Reading the interface between an antibody and PepK

The target is PepK, a protein from the archaeal family Sulfolobaceae, and the sequence used here may be just one domain of it. The binder is an antibody Fv, made of heavy and light variable domains.

Target sequence: MEKGLESIIKKALLEILEIYFGNSKTEKDFDKIYEDVKDSFGYARLDNIRKQLGMTEEQFYGRFREHIMKNYELIQGGQEGMILHGVLYGIIKKR

Starting antibody: VH: QVQLQQSGADLVRPGASVKLSCTASGFTFTNIALHWVKQRPEQGLEWIGRIQLGNGNTKYAPKFQDKATLTADTSSNTAYLQLSSLTSEDTAVYYCGRPNGVDSWGQGTTLTVSS VL: DIVMTQSQKLMSTSVGDRVSITCKASQIIDIFVAWYQQKPGQSPKPLIYLATKRLTGVPDRFTGSGSGTDFTLTINNVQSDDLADYFCLQEDSGSITFGAGTKLELK

In silico complex, binder last:
């Protein structure tokens, strides 16, 4: 019982720390990477920004969904992205 | 309407350095990237790198990382391509440009490296 | 780094024909492909971006297609004005690499 509870608490703490690591990246960090990786027409892949930030898909889209929706146009395509009404949006352009 | 005017043709000796310029006229702009491209007849087009005029950030093709230096002077709306340790392989036409519009490239600068 | 291969160096055609110029990327680059035209003695000129989108002023006889690694520029109803070198390029992470080019000439 005591060992089982300790293991559950340790796992929960590790998960909380991983969330905090994901949330340490700011909207400025996102925008700075976007400016570096966008093409000459302003298009960038979301997975490329995520990988350069060093974030998992869950961390990245959980942290930045609202920022992306507010400040960027979503373009259908890419290998990963946000799914809205069954459509994959993995490419963005700044509004 | 922005136009890009490049510096004139240059003849230099091997081992020297040269600084080519590209001046924007018309409106100037802070979030504009200027790209530099090398063209030799046998080699086609080679991307050298780009510089973002608003913040000075640069990105280089690996082949040019130790050959080229991109700088900009926003007060004069001029971008510069410096090429070092020149060899005959650097003989080419060099274009500066913005890829996102028709007629958004300069006229080219012919560089000749000869003994 | 990403290599863009244009396997056709020279293509001969006739006015009114349909020509397809191909380009292959060494890795998946989605749709981050552009096509440039260069006429003798002139600066390069963009035609197509995002694999399929024409720039303003480009005639609709120029069409781009493809995604992933395989891309095509198609010129329908070729005109003498279309004699040029055609380059594909990728811009998948803010860096550019060009294909070696395809020269289009009349028979």
């Amino acid at each position: 019982m005591e060992k089982g509870l300790e293991s559950i608490i340790k796992k929960a703490l590790l998960e909380i720390l991983e969330i905090y690591f994901g949330n340490s990246k700011t909207e400025k960090d996102f925008d700075k990477i976007y400016e570096d990786v966008k093409d000459s027409f302003g298009y960038a892949r979301l997975d490329n920004i995520r990988k350069q930030l060093g974030m998992t898909e869950e961390q990245f889209y959980g942290r930045f969904r609202e920022h992306i929706m507010k400040n960027y146009e979503l373009i259908q395509g890419g290998q990963e992205g946000m799914i809205l009404h069954g459509v994959l949006y993995g490419i963005i352009k700044k509004r | 309407q922005v136009q890009l005017q490049q510096s004139g043709a240059d003849l230099v000796r091997p081992g020297a350095s040269v600084k080519l310029s590209c001046t924007a006229s018309g409106f100037t702009f802070t979030n504009i990237a200027l790209h530099w491209v090398k063209q030799r007849p046998e080699q086609g087009l080679e991307w050298i790198g780009r510089i973002q005029l608003g913040n000075g950030n640069t990105k280089y093709a690996p082949k040019f990382q130790d050959k080229a230096t991109l700088t900009a002077d926003t007060s004069s709306n001029t971008a510069y391509l410096q090429l070092s340790s020149l060899t005959s392989e650097d003989t080419a036409v060099y274009y500066c440009g913005r890829p996102n519009g028709v007629d958004s490239w300069g006229q080219g600068t012919t560089l000749t490296v000869s003994s | 780094d990403i290599v863009m291969t244009q396997s056709q160096k020279l293509m001969s055609t006739s006015v009114g024909d349909r020509v397809s110029i191909t380009c292959k990327a060494s890795q998946i680059i989605d749709i981050f492909v552009a096509w440039y035209q260069q006429k003798p003695g002139q600066s390069p000129k963009p035609l197509i971006y995002l694999a399929t989108k024409r720039l303003t002023g480009v005639p609709d006889r120029f069409t781009g297609s493809g995604s992933g690694t395989d891309f095509t520029l198609t010129i329908n109803n070729v005109q003498s004005d279309d004699l040029a070198d055609y380059f594909c390029l990728q811009e998948d992470s803010g860096s550019i690499t060009f294909g070696a080019g395809t020269k289009l000439e009349l028979k």

The site runs from helical Glu35, Asp36 and Val37 through a loop (Lys38, Asp39, Ser40, Phe41) into a strand (Tyr43, Ala44, Arg45), with Asn48, Gly78, Gln79 and Ile91 nearby. Antibody residues are numbered sequentially along each chain. All structures and binding effects here are computed predictions, not measurements. Each mutant is compared with the parent sequence, meaning the best design so far.

What does light G94F do? Gly94, in CDR-L3, forms a backbone-to-backbone hydrogen bond with target Val37.

Prediction: The mutation strongly destabilizes the complex, and no reliable pose emerges. Such a close backbone approach probably leaves no room for a phenyl ring, and may need glycine's flexibility.

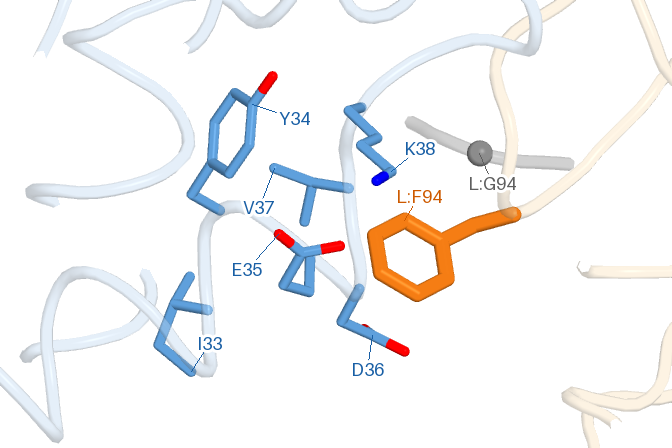
Light G94F, overlaid on the parent's pose near target Ile33 to Lys38, with the old side chain gray, the new one orange and target residues blue. The close-ups each come from a single predicted structure, whose polar contacts are dashed; the text goes by what most predictions agree on, which may be fewer bonds.

How does light D92L fare? Asp92, also in CDR-L3, makes a salt bridge with target Arg45.

Prediction: This is a poorer predicted binder, with an uncertain placement. Leucine may give up the polar contact without offering enough in return.

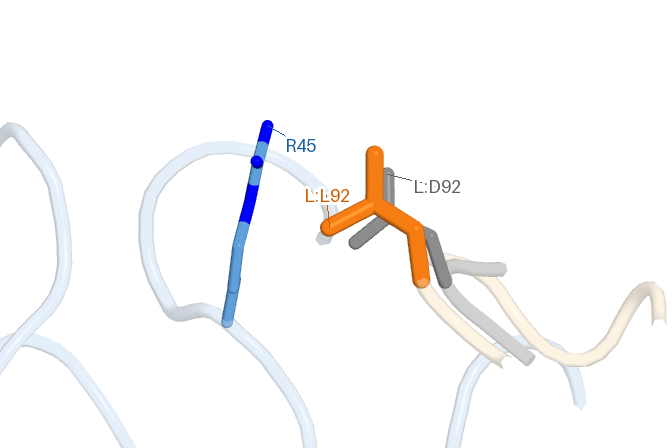
Light D92L beside target Arg45.

What about heavy P99M? Pro99, in CDR-H3, rests against target Ser40.

Prediction: The calculation favors it, and P99M joins the parent sequence. Methionine packs against the same serine, so the contacts do not explain the gain. Replacing rigid proline might let the loop settle more comfortably.

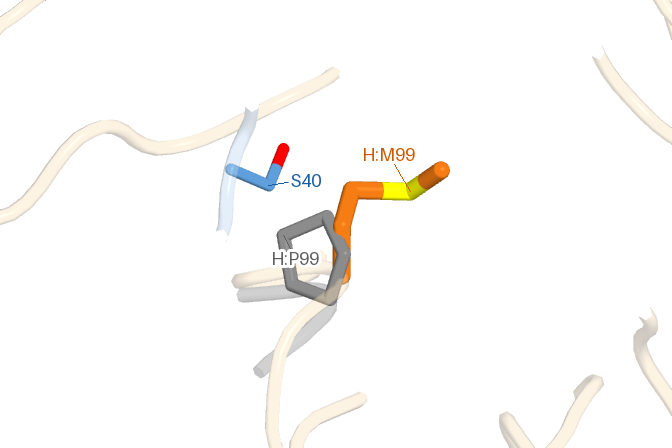
Heavy P99M beside target Ser40.

What happens with light D30R? Asp30, in CDR-L1, lies against target Arg45.

Prediction: The charge reversal is expected to hurt badly, and the antibody finds no dependable pose. Repulsion between the new arginine and target Arg45 is a plausible cause.

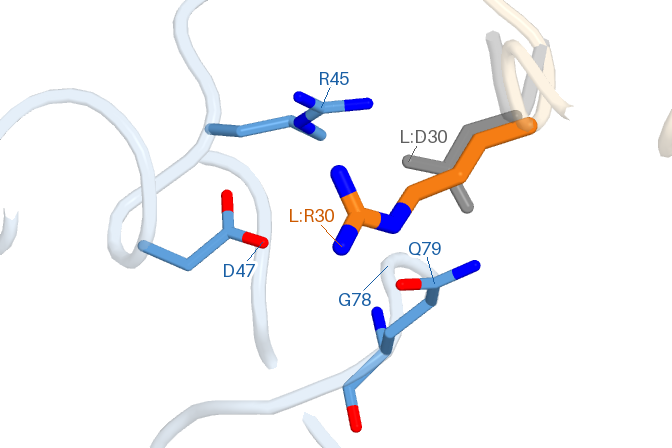
Light D30R, overlaid on the parent's pose near target Arg45, Asp47, Gly78 and Gln79.

And heavy R50H? Arg50, in CDR-H2, forms a salt bridge with target Asp36 and hydrogen-bonds to its backbone.

Prediction: Modelled binding is severely impaired. Histidine makes no lasting target contact, heavy Gln52 loses its bond to target Glu35, and heavy Lys59 loses its bonds to Asp36. Shorter and mostly neutral, histidine apparently cannot anchor this group of contacts.

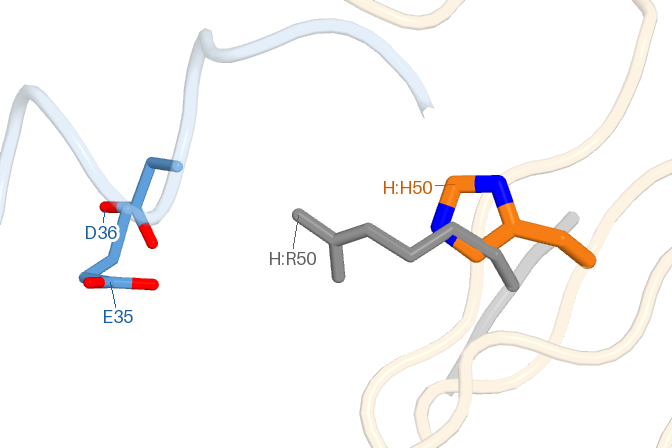
Heavy R50H near target Glu35 and Asp36.

What follows from light Y49N? Tyr49, a framework residue, packs against target Phe41 and Tyr43.

Prediction: The calculation strongly disfavors this mutant and cannot place it with confidence. Small, polar asparagine is probably a poor substitute for a ring that meets aromatic partners.

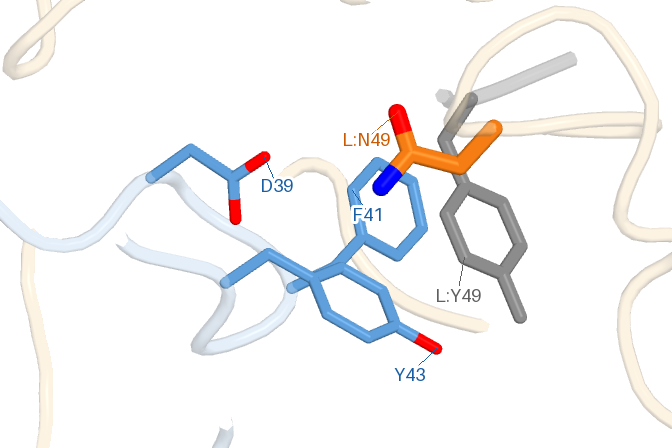
Light Y49N near target Asp39, Phe41 and Tyr43.

How does heavy Q52R compare? Gln52, in CDR-H2, hydrogen-bonds to the backbone of target Glu35.

Prediction: Computed binding is essentially unchanged, so glutamine stays. Arginine keeps the backbone bond but brings its positive charge near target Lys38, which may offset any attraction to the acidic residues nearby.

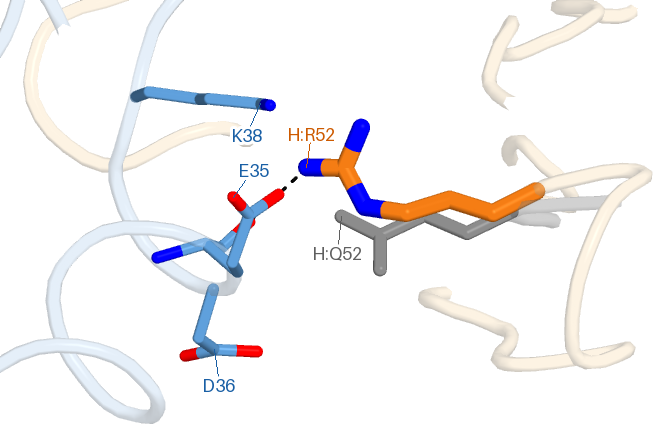
Heavy Q52R near target Glu35, Asp36 and Lys38.

What is the effect of heavy K59I? Lys59, in CDR-H2, meets target Asp36 through a salt bridge and a backbone hydrogen bond.

Prediction: A large destabilization is expected. Isoleucine only grazes Asp36. Heavy Asn57 gains a hydrogen bond to that aspartate, but heavy Arg50 loses its salt bridge and light Gly94 its bond to target Val37. The cost likely reflects this wider disruption.

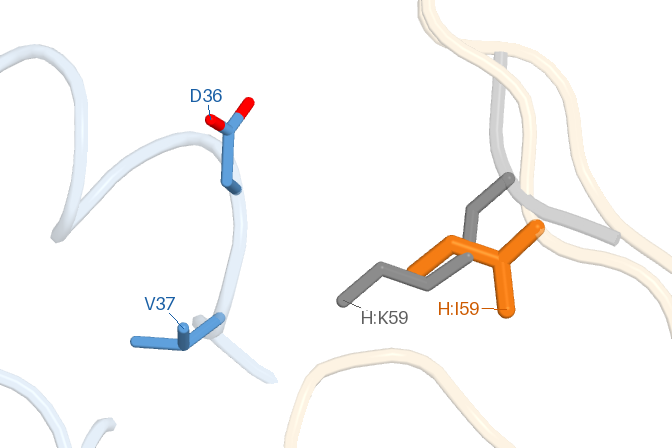
Heavy K59I near target Asp36 and Val37.

Where does light D30L land? The parent's Asp30 packs against target Arg45.

Prediction: It comes out about level in the calculation and is not kept. Leucine packs against target Arg45 and Gly78. The negative charge therefore seems dispensable, suggesting that D30R suffered from what arginine added.

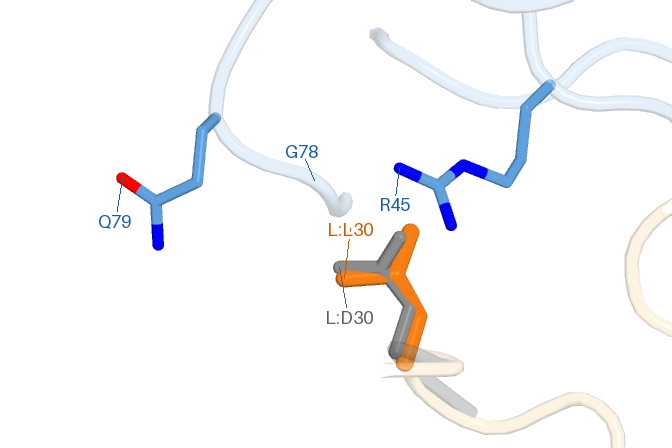
Light D30L near target Arg45, Gly78 and Gln79.

What does light E91D change? Glu91, in CDR-L3, packs against target Asp39 and Ser40, hydrogen-bonding to the serine's side chain and backbone while sitting near the aspartate's like charge.

Prediction: The shorter acid is expected to impair binding. It keeps those hydrogen bonds and the like-charge neighbor but stops packing on Ser40, and heavy His35 loses its own bond to that serine. Glutamate's extra methylene may provide the spacing that lets both chains engage it.

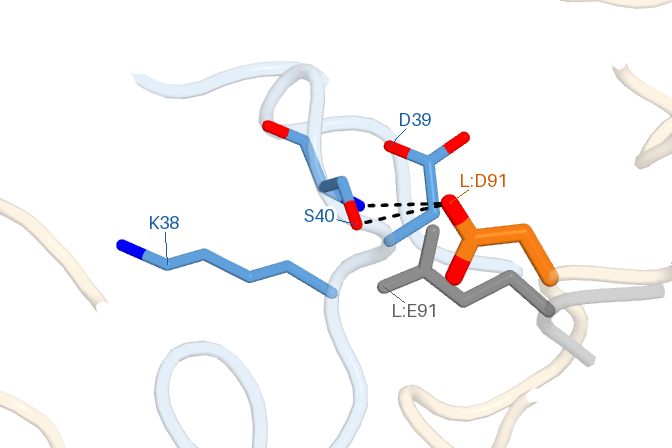
Light E91D near target Lys38, Asp39 and Ser40.

How about light Y49W? Here the starting point is again tyrosine packed against target Phe41 and Tyr43.

Prediction: This is a much poorer predicted binder. Tryptophan still touches both rings, but the salt bridge from heavy Arg50 to target Asp36 disappears. The larger ring may shift the whole antibody. Taken with Y49N, this suggests a space closely fitted to tyrosine.

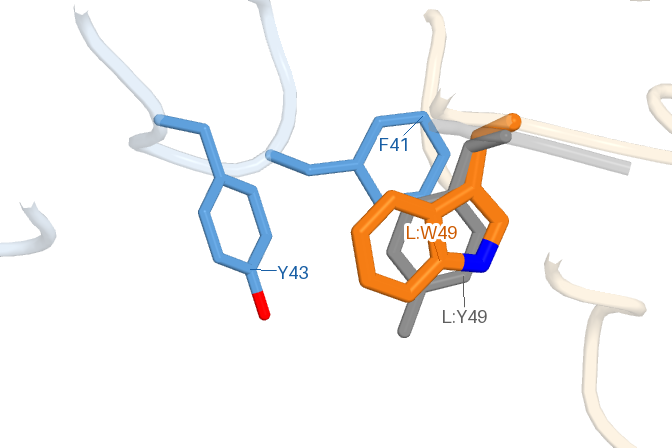
Light Y49W beside target Phe41 and Tyr43.

What comes of heavy N100G? Asn100, in CDR-H3, hydrogen-bonds to the backbone of target Ser40 and packs against Phe41.

Prediction: The mutation is expected to stabilize the complex, and the parent sequence becomes heavy P99M/N100G. Glycine makes only slight contact with either residue, so added contacts cannot account for the gain. It may relieve crowding or permit a backbone shape that other residues find difficult.

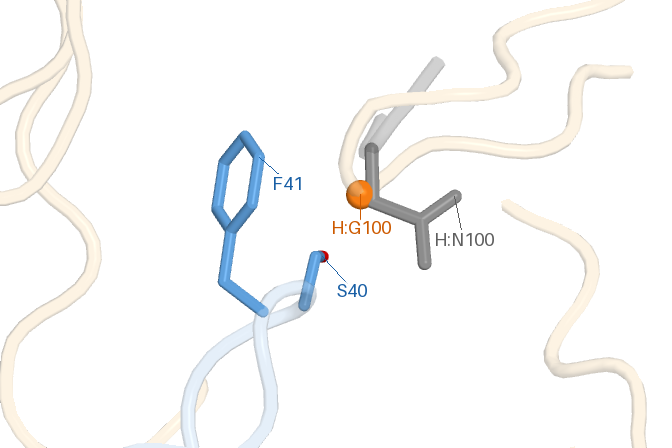
Heavy N100G beside target Ser40 and Phe41.

What does heavy G101L do next door? Gly101 just brushes target Phe41.

Prediction: Leucine is disfavored by the calculation, even though it packs against Phe41. That contact may be outweighed by crowding or lost flexibility in this short loop.

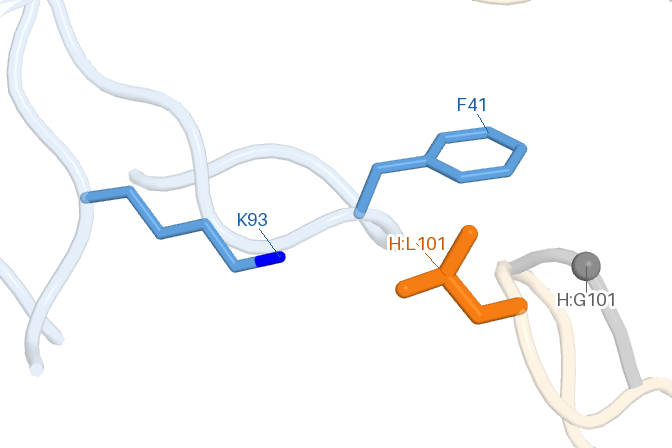
Heavy G101L near target Phe41 and Lys93.

How does light D92Y perform? Asp92 still holds its salt bridge with target Arg45.

Prediction: There is little net change in modelled binding, and aspartate stays. Tyr92 packs against Arg45 and hydrogen-bonds to it through its own backbone. Meanwhile, heavy Lys59 loses its salt bridge to target Asp36, light Phe32 its packing on target Ala44, and light Ser93 its bond to target Asn48. Tyrosine seems to compensate in a way leucine could not, so an acid here appears replaceable.

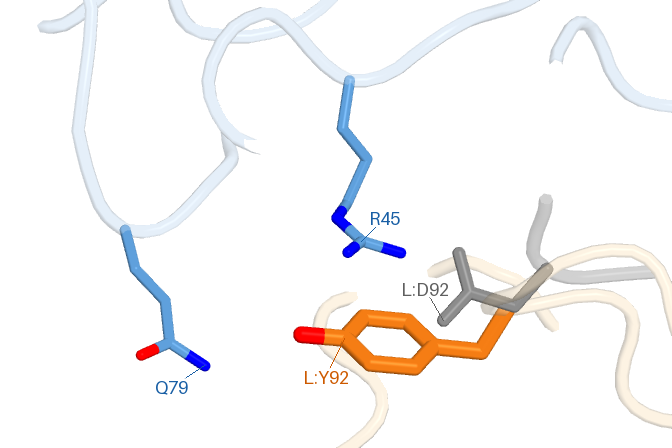
Light D92Y near target Arg45 and Gln79.

And light I96R? Ile96, in CDR-L3, has no persistent contact with the target.

Prediction: It is expected neither to help nor to hurt appreciably, and is set aside. Arginine reaches the backbone of target Lys38 with a hydrogen bond, while heavy Lys59 loses its salt bridge to target Asp36. The two changes may cancel.

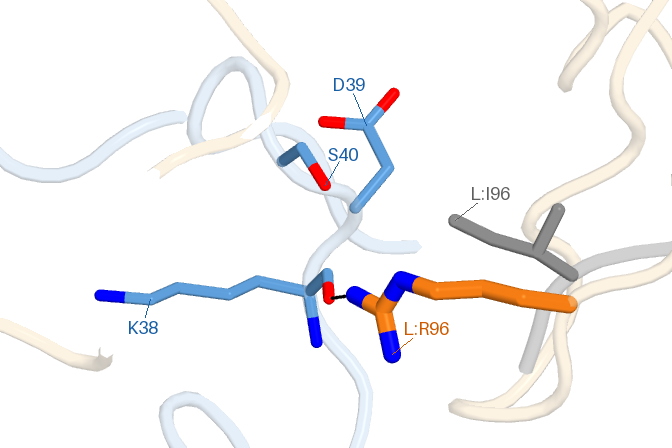
Light I96R near target Lys38, Asp39 and Ser40.

What happens with heavy G100S? The parent's Gly100 makes only glancing contact with target Ser40 and Phe41.

Prediction: Serine is expected to weaken binding, despite packing against both residues. Since glycine also outperforms asparagine, this position seems to prefer flexibility or free space over extra contact.

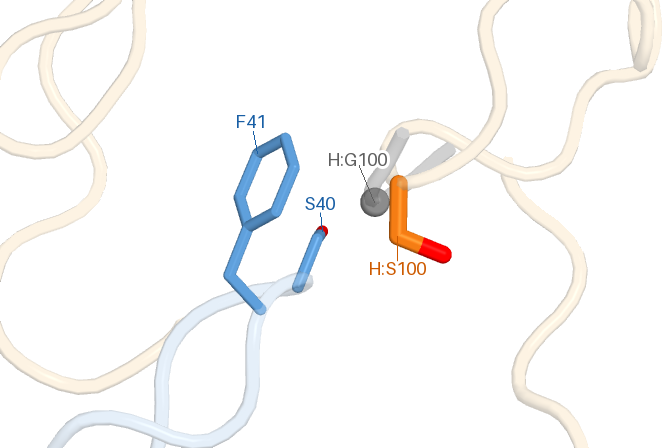
Heavy G100S beside target Ser40 and Phe41.

The best design overall is heavy P99M/N100G. It is a far better predicted binder than the starting antibody, although confidence in its modelled interface is only moderate.

Final antibody: VH: QVQLQQSGADLVRPGASVKLSCTASGFTFTNIALHWVKQRPEQGLEWIGRIQLGNGNTKYAPKFQDKATLTADTSSNTAYLQLSSLTSEDTAVYYCGRMGGVDSWGQGTTLTVSS VL: DIVMTQSQKLMSTSVGDRVSITCKASQIIDIFVAWYQQKPGQSPKPLIYLATKRLTGVPDRFTGSGSGTDFTLTINNVQSDDLADYFCLQEDSGSITFGAGTKLELK

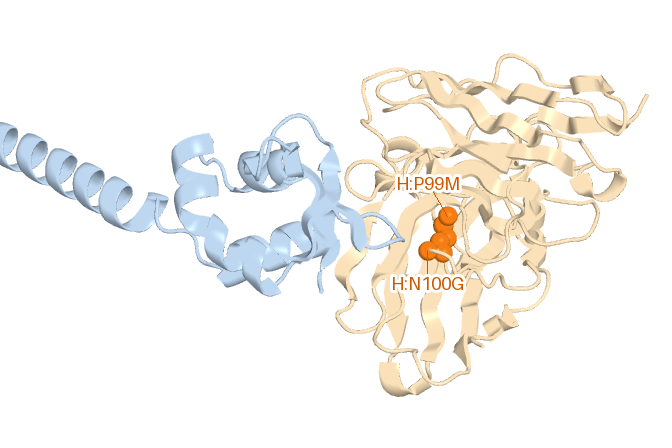
The final complex, with PepK pale blue, the antibody pale orange and the side chains changed by heavy P99M/N100G shown as orange spheres.

So what does PepK want? At target Asp36, the predictions favor long, positive side chains at heavy 50 and 59, with a hydrogen-bond donor at heavy 52 for the Glu35 backbone. At target Ser40 they favor light Glu91 over a shorter acid, alongside heavy His35. Target Phe41 and Tyr43 are best matched by tyrosine at light 49 among the residues tried, and the Val37 backbone by glycine at light 94. Light Ile31, Phe32, Leu50 and Leu55 supply further hydrophobic packing, and light Ser93 bonds to target Asn48, though none of these is tested by mutation.

Near target Arg45, the calculations accept aspartate or tyrosine at light 92 and aspartate or leucine at light 30, but argue against leucine at 92 and arginine at 30. In CDR-H3 they favor methionine at heavy 99 followed by glycines at 100 and 101. Avoid filling those glycine positions merely to add contacts, and avoid changes that pull heavy Arg50 away from target Asp36.